The starting design was a 76-residue helical minibinder set against a TIGR04540 family protein from Eubacteriales, or possibly one domain of that protein. All structures and binding outcomes described here were predicted by a model, and none was measured in the laboratory.

Target sequence: MNILKNPTTVKSLAAQIIKACDSYIGLKMPEKQLKELITYYASQHGEKLFSHNGLNPTIQNRIGKKRSELVNIMLLGFQTKLWG

Starting design: SRAIEREVRLYSRKVVRALVAKGLTEEEAKAFTSIAMAMVRGAARSAGQVRSKLRDALTKLMGNKSVVDEIMRMID

Co-folded model of the target and the binder:
């Protein structure tokens, strides 16, 4: 599976997230790998991924509710490292 | 606004350093800070509000006032 690490547009970023989420849901990508990719996108492409209310509405609309929820789950799992 | 963005960038670096000191990897710290700063950008109306809106964003994301207070002390 070929997933772009550095998409240059919001549309392309959404397309990659769809690919990655679907691969995870279809049991072709382990959870650790999806979490690492989503974390990388948040780290390097936060201006495309987020708006003031959470995920960028354009991304939410393109990827759908289920994938948006999955992305949010992957991003908040590191809180236990801080408060452990 | 340019002034708000300058403050956001300055505080972003400080928050990343604080989170790394608390045990996150640099990538995790940048990801978390990115989420918080999106909230700050949406809420702050002036550069002077950036610090308080950052506290609000961290409170919402972390849900633990003690940890937020510690982070804010580290970046002051």

The binder's second helix lay across the target, with E27, K30 and A31 against the target's helical stretch from T39 to S43, and S34, I35 and A38 around target F50. Another helical stretch of the target, from F78 to W83, met binder L19 and L24, E28 and F32 of the second helix, and L61, M62, N64 and V67 farther along the chain.

The first mutant carried S34N, in the second helix, where serine had hydrogen-bonded to the backbone of target A42 and rested against F50. It ranked far better and became the running best. Asparagine bonded to the backbones of both A42 and S43 and touched G46 as well as F50, while binder M62 gained contact with target L82. The longer amide side chain probably reached backbone groups that a single hydroxyl could not bridge.

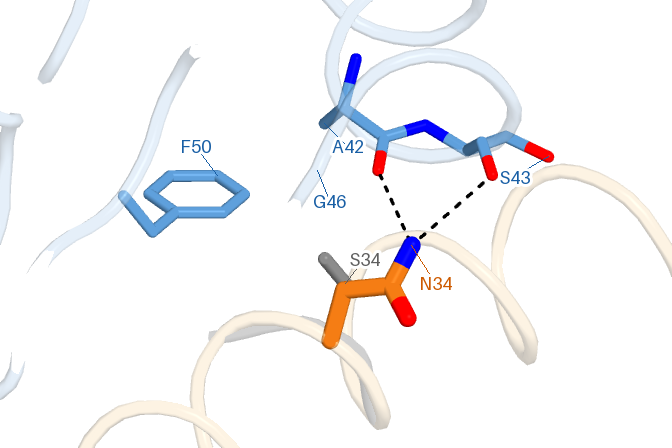
S34N beside target A42, S43, G46 and F50, with the old side chain in gray, the new one in orange and target residues in blue. The close-ups each come from a single predicted structure, whose polar contacts are dashed; the text goes by what most predictions agree on, which may be fewer bonds.

One turn along the helix, A38S added a hydroxyl to an alanine that sat against target F50 and S51. By the model, this mutant was less likely to bind. Those contacts gave way to a backbone-to-backbone hydrogen bond with target N53, apparently a poor trade for a methyl group beside an aromatic ring.

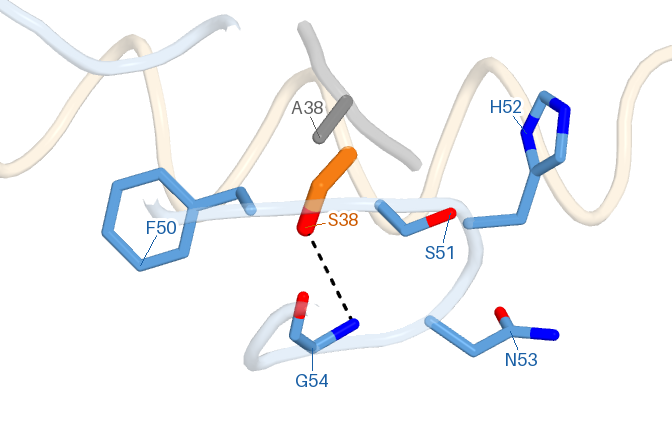
A38S with the target segment from F50 to G54.

E28Q removed the charge from a second-helix glutamate that lay against target F78 and K81 and formed a salt bridge with the lysine. The mutant ranked far worse. Glutamine only grazed F78, binder L61 lost its backbone hydrogen bond to target Q79, and binder M62 parted from target L82. Since the two side chains are nearly the same size, the charge pair was probably what anchored this side of the interface.

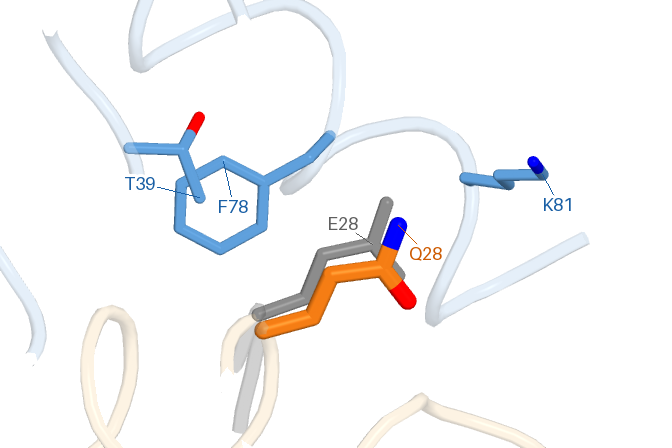
E28Q with target T39, F78 and K81.

Next, F32L replaced a second-helix ring that touched target F78 and L82. The ranking hardly moved, and the running best kept its phenylalanine. Leucine met target F78 and Q79, suggesting that a nonpolar side chain could serve here without being aromatic.

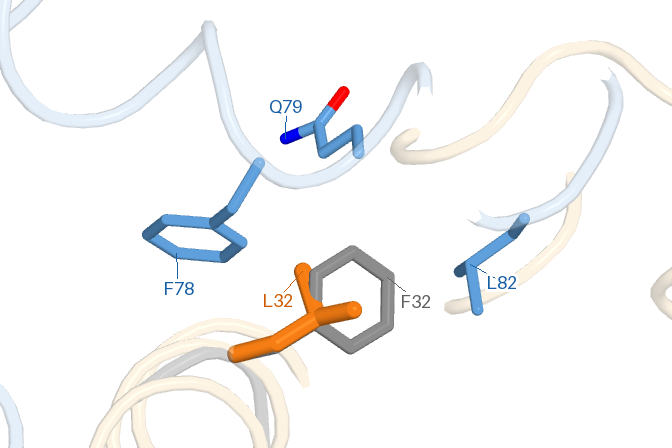
F32L near target F78, Q79 and L82.

K22Y, L24Y and A31S came together. On the binder, K22 of the first helix had brushed target L82, L24 in the following loop had leaned on K81 and L82, and A31 had nestled against A42, S43 and F78. The combination was far less likely to bind, by the model, which could not place it reliably on the target. Crowding by the tyrosines or a hydroxyl in a snug site could have been responsible, but the effects could not be separated.

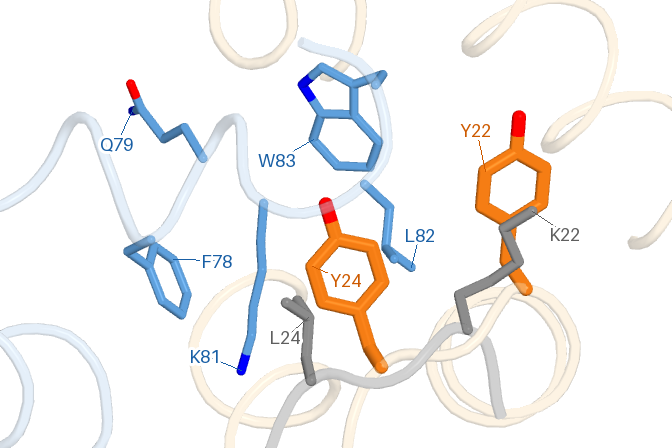
L24Y and K22Y beside target F78, Q79, K81, L82 and W83.

E27D shortened an acidic side chain early in the second helix, where glutamate had lain along target T39 and Y40. This mutant ranked better, so D27 joined N34 in the running best. Aspartate sat against target S43 and hydrogen-bonded to it, although binder A31 lost contact with S43 and binder M62 with L82. The shorter, less flexible side chain may have held its carboxylate at a more suitable distance for that bond.

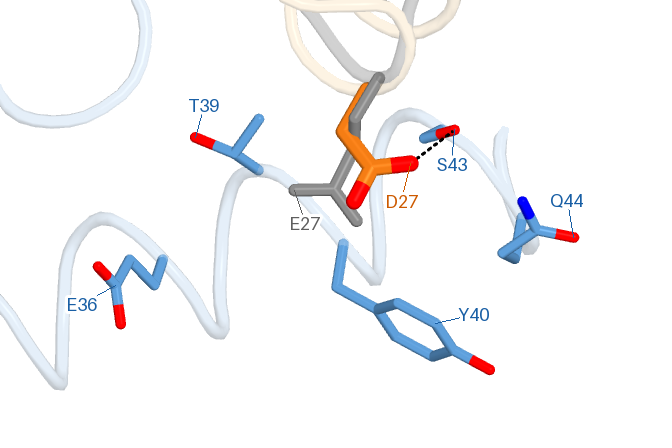
E27D among target E36, T39, Y40, S43 and Q44.

A31Y put a large ring in place of the second-helix methyl group that faced target A42 and F78. The result ranked far worse than the running best, and no dependable binding arrangement emerged. The helices probably approached too closely here to leave room for tyrosine.

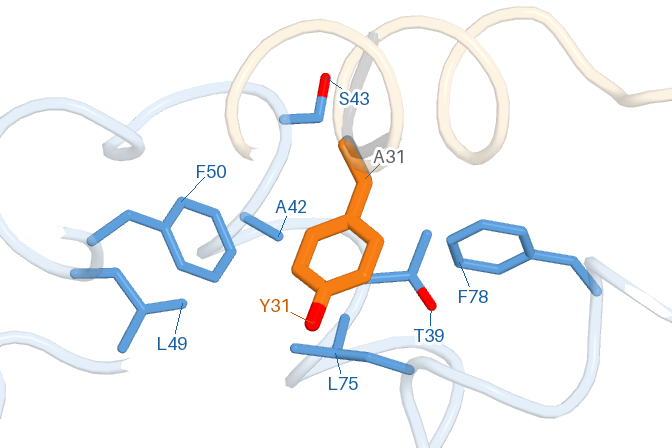
A31Y laid onto the earlier design's pose, with target residues including A42, S43, F50 and F78.

Farther down the same helix, G42R gave a long, charged side chain to a position that had only skimmed target H52. The model rated the mutant far less likely to bind and found no convincing placement for it. Glycine's slight contact may have concealed a need for clearance beside the target's loop, though there were no new contacts to confirm this.

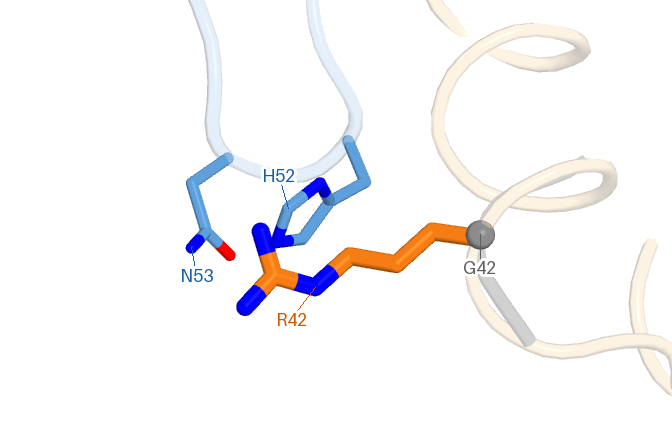
G42R laid onto the earlier design's pose, next to target H52 and N53.

Another mutant combined E28W, F32L and M62R. Binder E28 had paired with target K81 and touched F78, binder F32 had met F78 and Q79, and M62, in the third helix, had rested on target W83. It ranked far worse, and its position on the target was uncertain. F32L had been tolerated alone, so suspicion fell on the other substitutions. Losing the salt bridge would fit the result of E28Q, but the added bulk or the arginine could also have mattered.

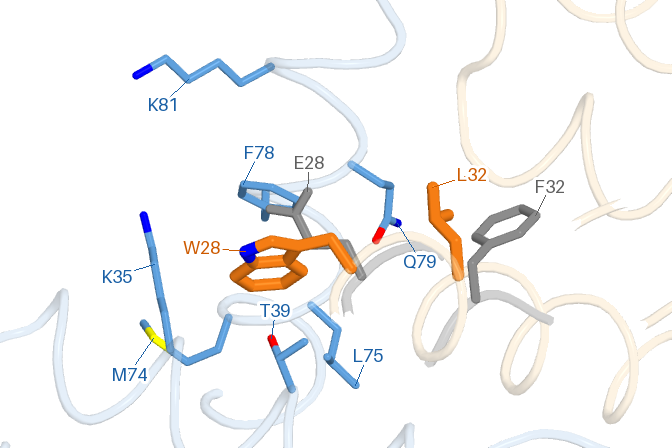
E28W and F32L with target residues including T39, F78, Q79 and K81.

L19Y, F32V and M39L altered a first-helix leucine touching target L82, the phenylalanine against target F78 and Q79, and a second-helix methionine just within reach of target H52. Binding became far less likely, by the model. Tyrosine still met L82, valine kept only F78, and the new leucine reached N53. Binder M62 regained target L82, while binder A38 lost target S51. Valine may have been too short, or less suited to a helix, but these modest shifts did not explain so large a drop.

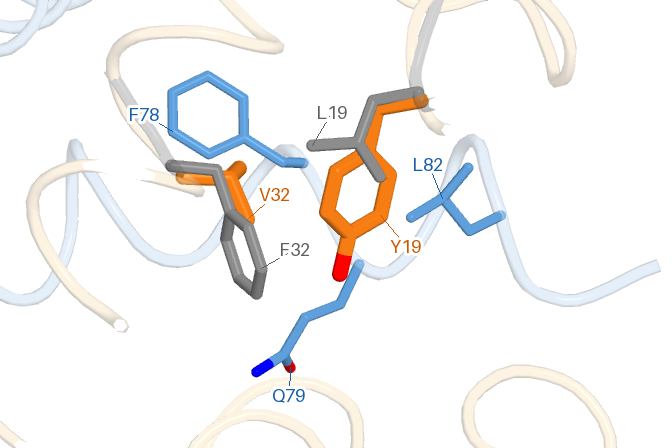
F32V and L19Y beside target F78, Q79 and L82.

D27S, F32H and M62V changed the binder residues that had hydrogen-bonded to target S43, covered F78 and Q79, and leaned on W83, respectively. Against the running best, this mutant ranked far worse. Serine made only glancing contact with target T39, Y40 and S43, histidine retained F78, and valine scarcely reached L82 and W83. Shorter side chains at both patches, with a more polar ring between them, plausibly loosened the fit, though no single substitution could be blamed.

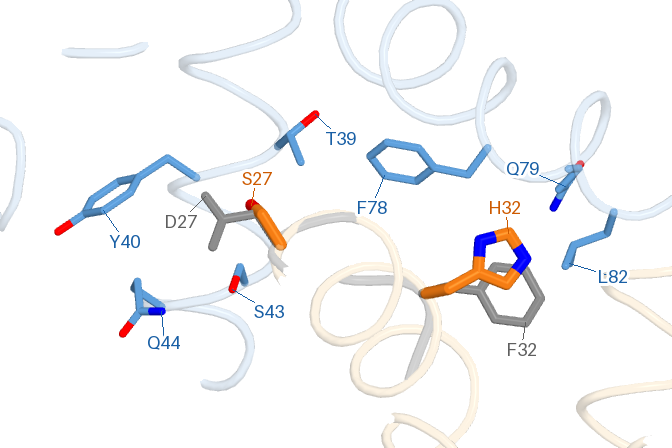
D27S and F32H with target residues including T39, S43, F78 and Q79.

A36V enlarged a second-helix residue that had no consistent contact with the target. The mutant was about as likely to bind as the running best, by the model, and was not kept. Valine also stayed clear of the target, which probably explained the indifference, although binder A38 lost its contact with target F50.

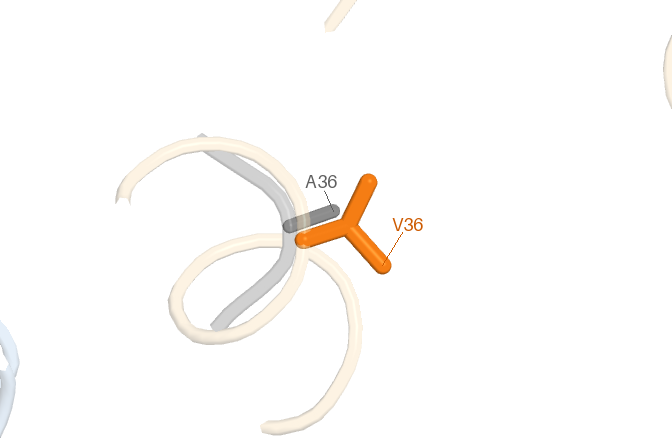
A36V, with no target residue near enough to be drawn.

I35W, M62I and N64D were made at once. Binder I35, in the second helix, had touched target F50, while M62 and the loop residue N64 had both lain against target W83. The mutant ranked better, and all three substitutions passed into the running best. Tryptophan kept F50 and extended to target L75 and L76, isoleucine settled on L82, and aspartate made only faint contact with W83. Binder A31 gained target S43 and binder V67 gained L82, while binder N34 lost G46. The broad indole ring spanning a hydrophobic patch was a plausible source of the gain, but it was never tested alone.

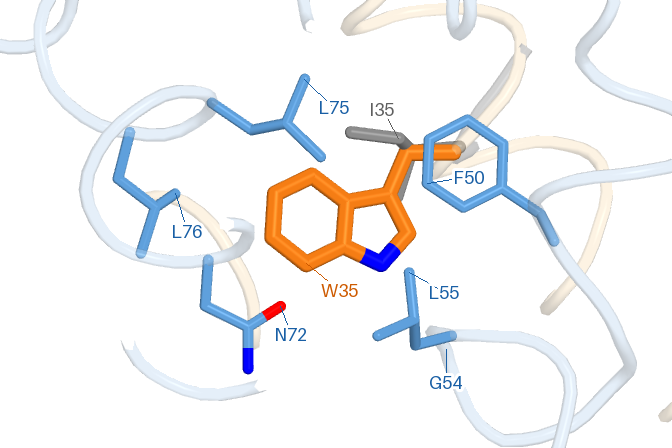
I35W among target F50, G54, L55, N72, L75 and L76.

A31L, L61Y and D64E followed. The alanine had faced target A42 and S43, the third-helix leucine had made a backbone hydrogen bond to target Q79, and the aspartate had grazed target W83. This set ranked far worse, and the model could not settle on a bound structure. Overfilling position 31 would agree with the result of A31Y, although the accompanying substitutions could have contributed.

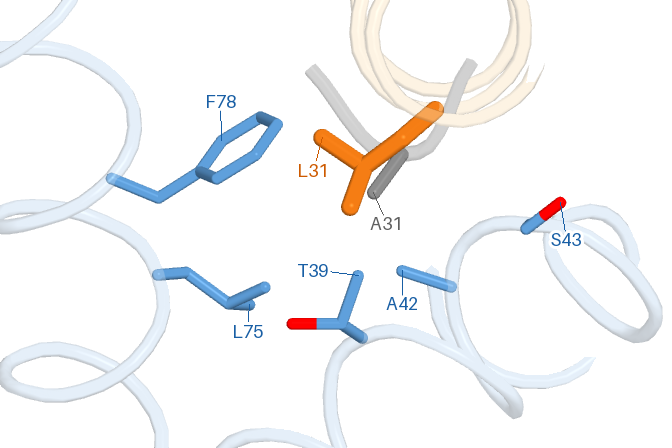
A31L with target T39, A42, S43, L75 and F78.

F32L was then paired with D64K, at positions where phenylalanine touched target F78 and aspartate lay at the fringe of target W83. By the model the mutant was more likely to bind, and it became the running best. Leucine held on to F78, and lysine lay against W83. Binder I62 gained a backbone hydrogen bond to W83 and binder N34 recovered G46, while binder K22, E28 and A31 lost contact with target L82, F78 and S43, respectively. Lysine's long chain and positive charge suit a tryptophan ring, and F32L alone had made little difference, so D64K was the likelier contributor. That earlier test, however, had been run in a different background.

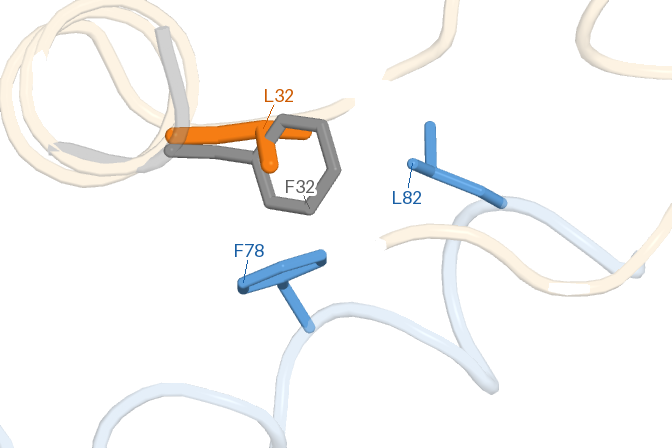
F32L beside target F78 and L82.

K30V placed a short, branched side chain in the second helix, where lysine had rested against target S43. It ranked about level with the running best and was not carried forward. Valine still touched S43. Binder D27 lost its contact and hydrogen bond there and binder N34 lost target G46, but binder A31 regained S43 and binder K22 regained target L82, so the changes may have offset one another.

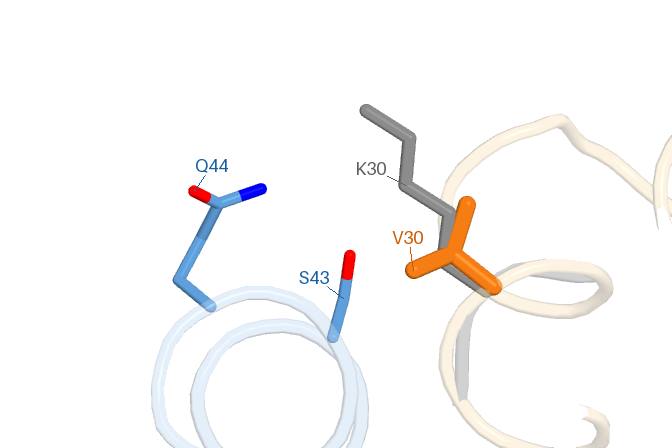
K30V next to target S43 and Q44.

The best design overall carried E27D, F32L, S34N, I35W, M62I and N64K relative to the start. It ranked far better than the starting design, and its interface was predicted with confidence.

Final design: SRAIEREVRLYSRKVVRALVAKGLTEDEAKALTNWAMAMVRGAARSAGQVRSKLRDALTKLIGKKSVVDEIMRMID

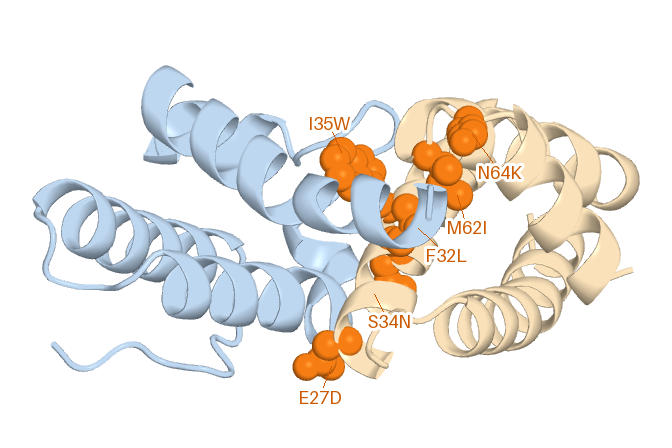
The whole final complex, with the target in pale blue, the binder in pale orange and side chains that differ from the start as orange spheres.

Against this target, the predictions favored a second helix that combined well-placed polar groups with hydrophobic cover. The clearest support was for binder N34 bonding to the backbone of target A42 and S43, binder D27 bonding to S43, and binder E28 pairing with target K81. Leucine or phenylalanine at binder position 32 served against target F78. Tryptophan at 35 across target F50, L75 and L76, isoleucine at 62 on target L82, and lysine at 64 on target W83 were favored too, though only within combinations. Binder positions 30 and 36 tolerated valine.

The predictions also favored keeping the binder small where it came close to the target, with alanine at 31 and 38 and glycine at 42. They weighed against a bulky side chain at 31, arginine at 42, a hydroxyl at 38, and the loss of the negative charge at 28.